# Antibody variants against Phytoplasma translation initiation factor IF-1

The target, translation initiation factor IF-1 from Phytoplasma: MDKSNIKDARVVGVFPNATFQLELLDNKKVIFARISGKIKVNNIRILLGDRVQVDSTKRIVYRYIDKNIDKK

The starting Fv, with VH and VL each numbered sequentially: VH: EVQLQQSGPELVKPGASVKISCKASGYTFTDYPMHWVKQSHGKSLEWVGYTGNGGGYPGYNQKFKSKATLTLDNSSRTAYMELRSLTSEDSAVYYCVREDVEDDSAILHYWGQGTTLTVSS VL: DIKMTQSPSSMYASLGERVTITCKASQGIDGKLSWFQQKPGKSPKTLIYRASNLIDGVPSRFSGSGSGQDYSLTISSLEYEDMGIYYCLQTDYTPFTFGAGTKLELK

Backbone model:
Amino acid sequence: MDKSNIKDARVVGVFPNATFQLELLDNKKVIFARISGKIKVNNIRILLGDRVQVDSTKRIVYRYIDKNIDKK
Amino acid sequence: EVQLQQSGPELVKPGASVKISCKASGYTFTDYPMHWVKQSHGKSLEWVGYTGNGGGYPGYNQKFKSKATLTLDNSSRTAYMELRSLTSEDSAVYYCVREDVEDDSAILHYWGQGTTLTVSS
Amino acid sequence: DIKMTQSPSSMYASLGERVTITCKASQGIDGKLSWFQQKPGKSPKTLIYRASNLIDGVPSRFSGSGSGQDYSLTISSLEYEDMGIYYCLQTDYTPFTFGAGTKLELK
């Protein structure tokens, strides 16, 4: 995993074949990403609205557990 | 066939609120985000914002964040845009637009017929 | 916000003429640019996505090109039904932003 290129994002779309539309938090760029092997192996579900980390190869590598970080 | 049917024209007084609807058919409603676009006086189009597919976490153009509220009703396959504190500057044609996805690219492809809002001065 | 500068604002052209409309983004948008046609009283119609990909059913006389900040739409041989207003849109960054439009009128 390339630590220098990890970006925080919000899931703004969920599509077939585990394809996710993300909005990067730092600059609002819209990208499309797939889940990483770690996410798949651990059966971590990625849902609309989740905050995630995405690497430079456009793979989701982490899902924040943030029920307390919802929008008010 | 993908169709987006918007509610009819609205004539309202300044200070009021209006809720514009966009009823979808011909596809699985929860699989695609819905966007809203404002067109003033036949001029440039402005992106208002979107709701993610199925109704989660709306995103707004900051210009419209205090003006518009975007929601969905999945059971009726209908998207809504509420506009509040109306002024004459809100008079426009408003479109709903379904996002399509091709080759990891978002496409604003399927447009509703538009809803004309007139705010009387 | 990314500013989309569209040129010209209006133009007249003759049937059969080659027409080119341009759109310049204030920063690179990685080819995430669409072109739309709008006829009076109608909704916009998407012609091209990702700079150069023609939507199914759009006549092959339409083509798009460009990368980075600079994009163009070309109609190789103008037909009567091509009159209307043309808009570009970038979808690389939110807020998504449109050009101001180019009104194409028959000479």

All structures here were computed, and every verdict on binding is a prediction drawn from a modelled interface, not a measurement.

## VH V to P at position 101; VL D to P at position 92

VH V101 rested against target F15 and F32. VL D92 made a salt bridge with target K29 and a backbone hydrogen bond with V30. Predicted binding was sharply reduced, and no reliable pose emerged. Proline restricts the backbone and lacks an amide hydrogen, so either replacement could have distorted a contact loop.

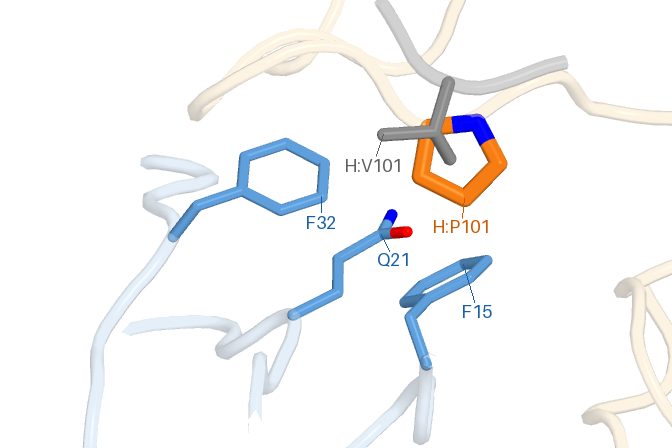
VH V to P at position 101, overlaid on the parent's pose near target F15, Q21 and F32, with the old side chain gray, the new one orange and target residues blue. Here and below, any dashes link polar atoms that lie close in one sampled model; the text goes by what most predictions agree on, which may be fewer bonds.

## VH P to K at position 33; VH S to T at position 105

VH P33 lay against target F15, while VH S105 only grazed F32. The modelled interface deteriorated badly, leaving the binder's placement uncertain. A long, charged lysine may have been a poor substitute for a compact ring beside F15, though the threonine could also have contributed.

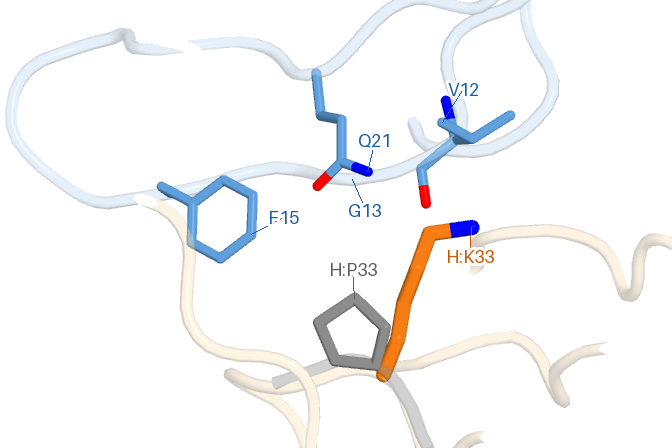
VH P to K at position 33, overlaid on the parent's pose near target V12, G13, F15 and Q21.

## VH A to V at position 106; VL T to K at position 94

VH A106 touched target F32. VL T94 hydrogen-bonded to target E23 and, backbone to backbone, to K28. Computed binding went up, and this variant became the parent.

VL K94 kept the backbone bond, formed a salt bridge with E23 and reached V30, while VH V106 stayed on F32. Charge pairing and a little more hydrophobic bulk were both plausible benefits, but neither was tested alone.

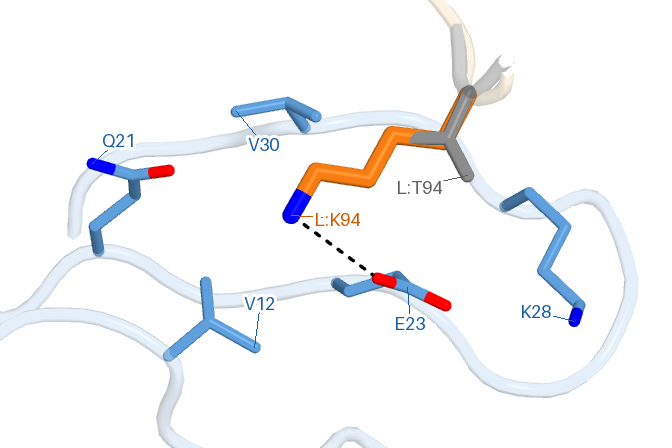
VL T to K at position 94, with target V12, Q21, E23, K28 and V30.

## VH G to Q at position 52, G to P at position 56 and S to D at position 105

All three old residues made only glancing contacts: VH G52 with target V12 and L48, G56 with L48, and S105 with F32. Predicted binding fell steeply, with no dependable pose. Glycine permits unusual backbone angles, so losing two, one to proline, may have reshaped CDR-H2.

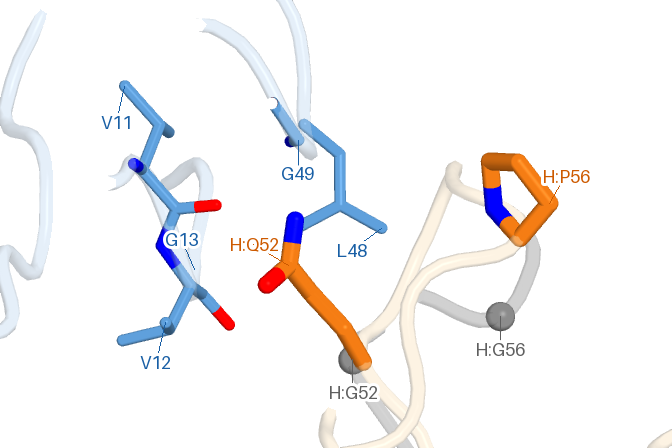
VH G to Q at position 52 and G to P at position 56, overlaid on the parent's pose near target V12, L48 and G49.

## VH G to I at position 56; VL Y to N at position 93

VH G56 brushed target L48, and VL Y93 lay across N27 and K29. Computed binding went down.

VL N93 still touched K29 and hydrogen-bonded to the N27 backbone. VH I56 found no lasting contact, and VH Y50 lost its packing on target V12. The new bond apparently could not offset losing the aromatic ring, disturbing CDR-H2, or both.

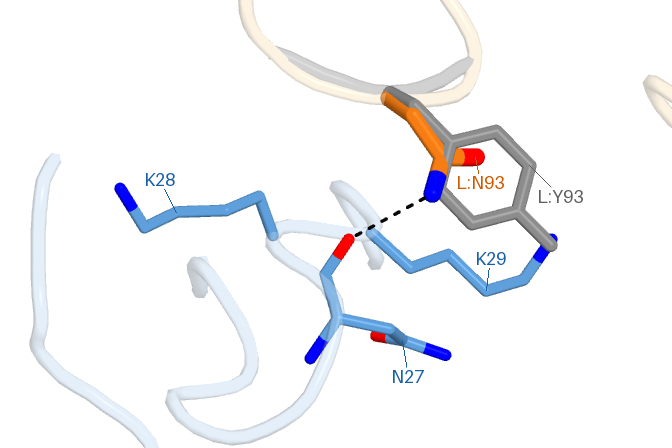
VL Y to N at position 93, with target N27, K28 and K29.

## VH Y to T at position 57 and V to M at position 101; VL D to Y at position 92 and Y to Q at position 93

In the parent, VH Y57 hydrogen-bonded to target R10 and covered R10, L48 and G49, while VH V101 met F15 and F32. VL D92 held target K29 and the V30 backbone, and VL Y93 touched N27 and K29. The modelled interface deteriorated severely and had no trustworthy pose. With four contact residues changed, the cause could not be localized.

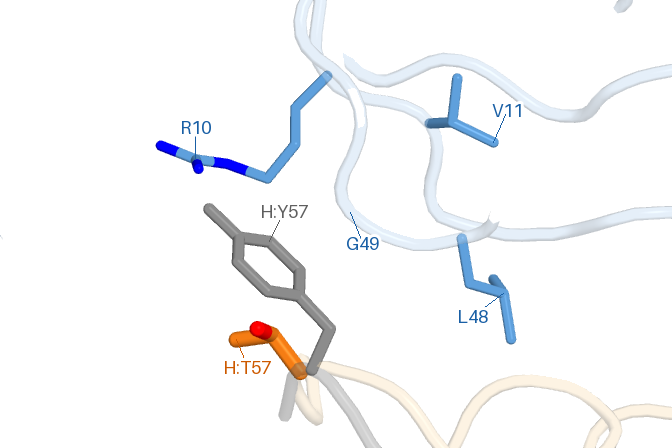
VH Y to T at position 57, with target R10, V11, L48 and G49.

## VH G to V at position 52 and D to L at position 104; VL Y to E at position 93 and K to Y at position 94

VH G52 skimmed target V12 and L48, and VH D104 leaned on F32. VL Y93 covered target N27 and K29, while VL K94 engaged E23, K28 and V30. Predicted binding was greatly reduced, and the complex was not reliably placed. Removing the positive charge opposite E23 was one possible cause among several.

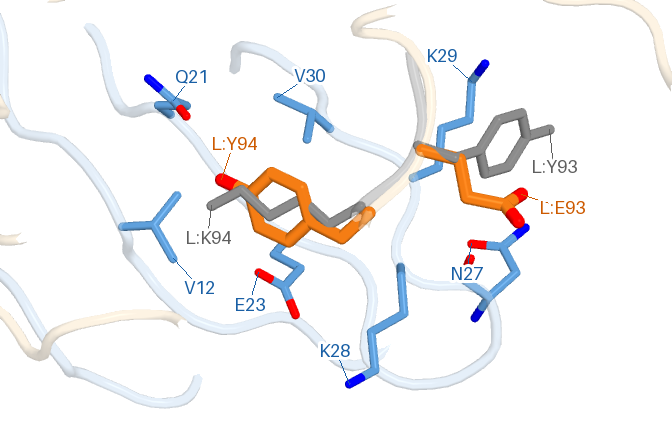
VL K to Y at position 94 and Y to E at position 93, overlaid on the parent's pose near target E23, N27, K28, K29 and V30.

## VH V to Y at position 106; VL D to Q at position 30

VH V106 sat on target F32, and VL D30 paired with K29. Computed binding dropped a long way, without a convincing pose. Tyrosine may have been too large for the space beside F32, and neutral glutamine could not preserve the salt bridge.

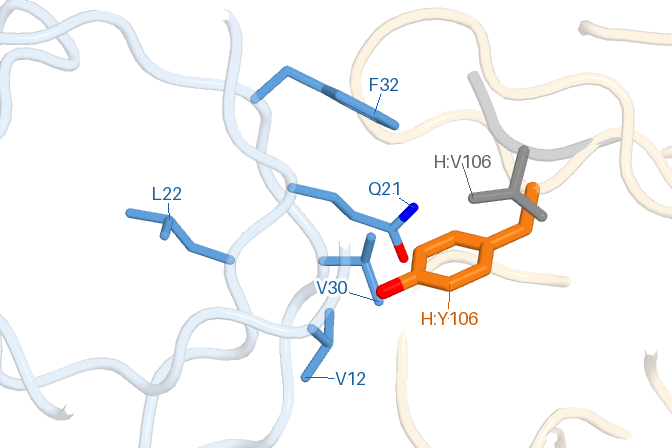
VH V to Y at position 106, overlaid on the parent's pose near target Q21, V30 and F32.

## VH N to V at position 53 and Y to W at position 57; VL Y to T at position 93

VH N53 touched target V14 and hydrogen-bonded to its backbone. VH Y57 engaged target R10, L48 and G49, and VL Y93 met N27 and K29. The modelled interface deteriorated heavily, and no firm pose remained. Valine's side chain cannot hydrogen-bond, which may have mattered, but two well-placed tyrosines disappeared too.

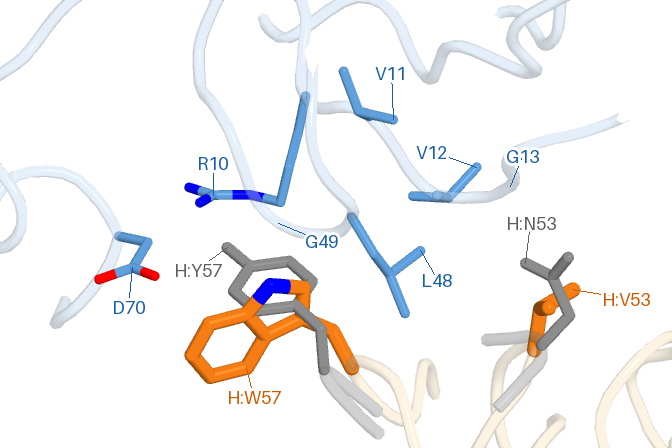
VH Y to W at position 57 and N to V at position 53, with target residues including R10, V12, L48 and G49.

## VH G to T at position 52 and P to T at position 58

VH G52 made faint contact with target V12 and L48, and VH P58 had no consistent partner. Predicted binding was essentially unchanged, so the parent was kept.

VH T52 settled against L48, while T58 stayed out of contact. VH Y50 traded its packing on V12 for a hydrogen bond to that residue's backbone. Gains and losses seemed to cancel.

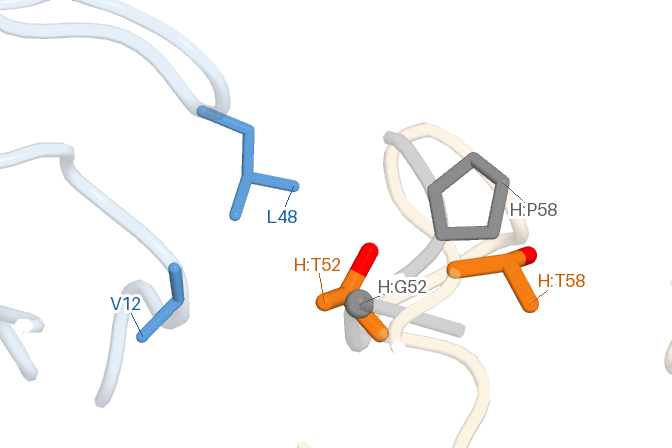
VH G to T at position 52 and P to T at position 58, with target V12 and L48.

## VH G to N at position 52, P to T at position 58 and E to Q at position 99

Again VH G52 only grazed target V12 and L48, and P58 had no regular contact. VH E99 hydrogen-bonded to target Q21. The modelled interface improved, and all three replacements were carried forward.

VH N52 touched L48 and hydrogen-bonded to the V12 backbone, Q99 kept the bond to Q21, and T58 remained uninvolved. Elsewhere, VH D104 regained a salt bridge with target R34 seen in the starting design, VL K94 shifted its packing from V30 to E23, and VH Y57 left G49.

Since the previous variant also had T58, the difference probably came from N52, Q99 or both. Asparagine's short amide suits an exposed strand edge, and glutamine can bond to Q21 without bringing a charge into the interface.

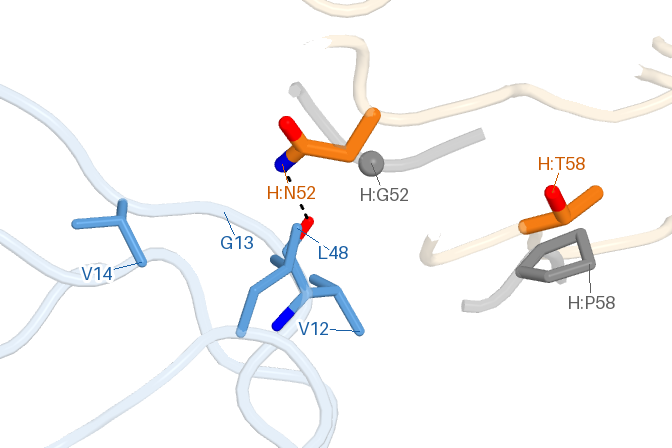
VH G to N at position 52 and P to T at position 58, with target V12, G13, V14 and L48.

## VL T to I at position 91 and Y to G at position 93

VL T91 scarcely reached target V30, while VL Y93 rested on N27 and K29. Predicted binding was markedly reduced.

VL I91 got no better grip on V30, G93 merely brushed K28, K29 and V30, and VL D30 lost its salt bridge with K29. The tyrosine ring may have helped hold that lysine in position.

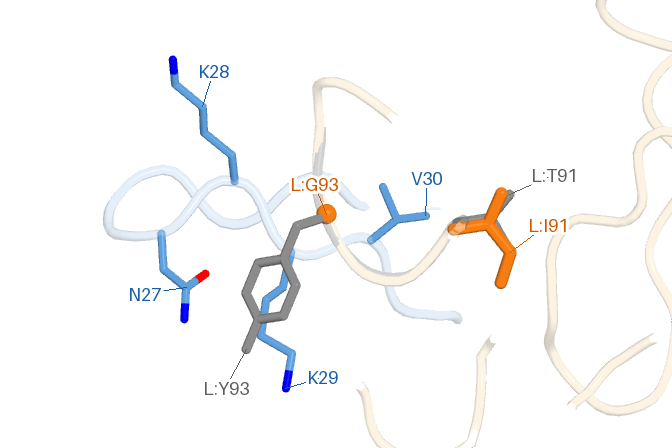
VL Y to G at position 93 and T to I at position 91, with target N27, K28, K29 and V30.

## VH Y to L at position 50; VL Y to M at position 93

VH Y50 touched target V12, and VL Y93 touched N27 and K29. Computed binding went down.

VH L50 made no persistent contact, whereas VL M93 spread over N27, K28 and K29. Leucine was perhaps too short to reach V12, and flexible methionine may have fitted less snugly than a flat ring.

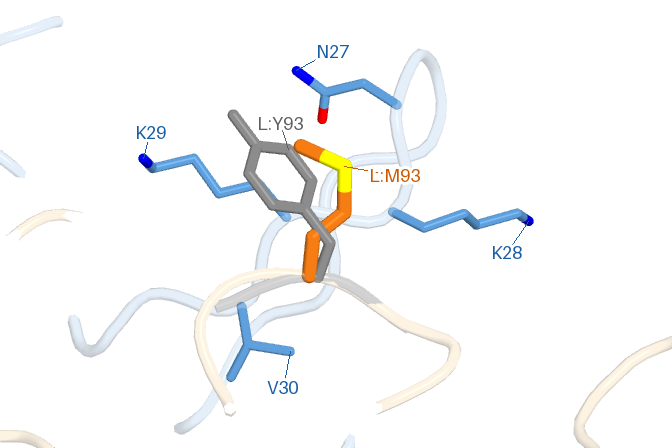
VL Y to M at position 93, with target N27, K28, K29 and V30.

## VH D to L at position 31, Q to R at position 99 and V to I at position 106; VL K to V at position 94

VH D31 grazed target F15, Q99 bonded to Q21, and V106 met F32. VL K94 held target E23 and the K28 backbone. The modelled interface deteriorated drastically, yielding no credible pose. Losing the E23 salt bridge or crowding Q21 with arginine could each have been responsible.

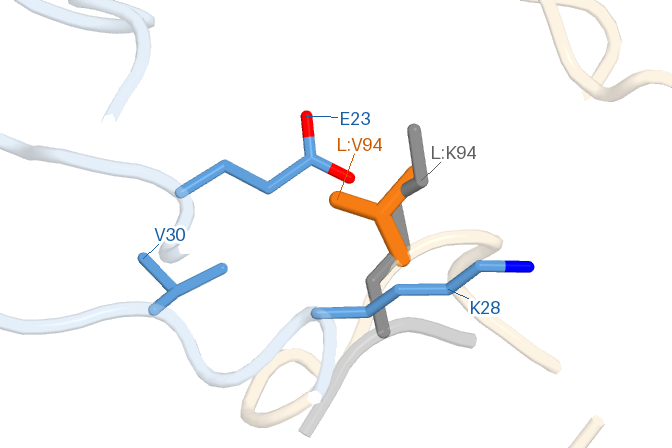
VL K to V at position 94, with target E23, K28 and V30.

## VH Q to V at position 99, D to I at position 104 and S to I at position 105; VL D to Y at position 92

VH Q99 bonded to target Q21, D104 engaged F32 and R34, and S105 skimmed F32. VL D92 gripped target K29 and the V30 backbone. Computed binding plunged, and the pose was unresolved. These more hydrophobic replacements removed the side-chain partners of Q21 and R34 and one of K29's, a likely cumulative cost.

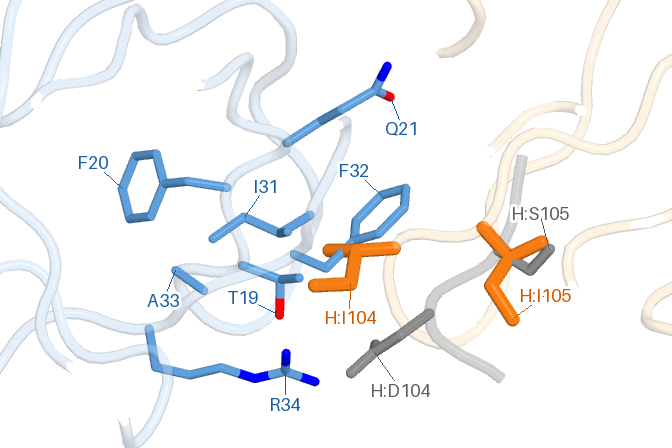
VH D to I at position 104 and S to I at position 105, overlaid on the parent's pose near target Q21, F32 and R34.

## VH I to V at position 107; VL D to E at position 30, K to Q at position 32 and D to N at position 92

VH I107 had no stable contact, and VL K32 just reached target V30. VL D30 and D92 both formed salt bridges with target K29, with D92 also packing against it and bonding to the V30 backbone. Predicted binding was improved, making this the new parent.

VL E30 kept its salt bridge. VL N92 gave up the other but retained the packing and backbone bond, while VL Q32 and VH V107 had no lasting partners. No contact was added, so the contacts did not explain the gain, but one acid appeared sufficient for K29.

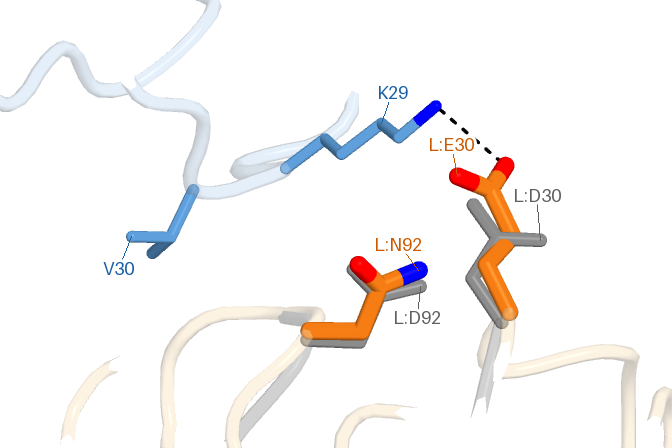
VL D to N at position 92 and D to E at position 30, with target K29 and V30.

## VH Y to F at position 50, G to F at position 56 and D to S at position 104; VL Y to H at position 93

VH Y50 now only brushed target V12, as G56 did L48. VH D104 engaged target F32 and R34, and VL Y93 covered N27 and K29. The modelled interface deteriorated.

VH F50 and F56 pressed against V12 and L48 respectively, and VL H93 kept the tyrosine's partners. VH S104 still touched F32 but lacked the R34 salt bridge, and VL N92 lost its packing on K29. Those losses may have outweighed the added hydrophobic contact.

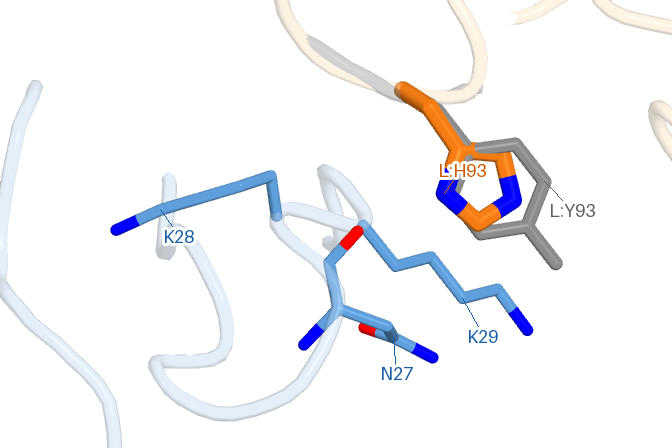
VL Y to H at position 93, with target N27, K28 and K29.

## The final design and what IF-1 wants

The best design combined VH N52, T58, Q99, V106 and V107 with VL E30, Q32, N92 and K94. Its interface was confidently modelled, and its predicted binding was far better than at the start.

Final sequence: VH: EVQLQQSGPELVKPGASVKISCKASGYTFTDYPMHWVKQSHGKSLEWVGYTNNGGGYTGYNQKFKSKATLTLDNSSRTAYMELRSLTSEDSAVYYCVRQDVEDDSVVLHYWGQGTTLTVSS VL: DIKMTQSPSSMYASLGERVTITCKASQGIEGQLSWFQQKPGKSPKTLIYRASNLIDGVPSRFSGSGSGQDYSLTISSLEYEDMGIYYCLQTNYKPFTFGAGTKLELK

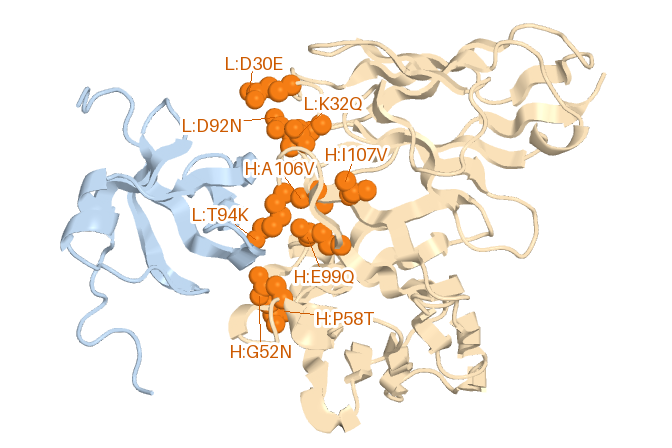
The whole final complex, with the target pale blue, the binder pale orange and side chains that differ from the start as orange spheres.

The predictions favored compact nonpolar residues against target F15 and F32, supplied by VH P33, V101 and V106, with VL F96 covering target V30. They also favored amides: VH N52 and N53 for the backbone of target V12 and V14, and VH Q99 for Q21. Tyrosines suited the broader contacts, VH Y57 on target R10, V12 and L48, and VL Y93 on N27 and K29.

Charges were best matched, with VL K94 facing target E23, VL E30 facing K29 and VH D104 facing R34. VL N92 and K94 also preserved the backbone bonds to target V30 and K28.

The predictions argued against new prolines in contact loops, a large ring at VH position 106, and hydrophobic replacements for the polar anchors. Every variant that replaced VL Y93 or VH G56 also fared worse. Because each variant carried several replacements, these preferences remain inferences from combinations.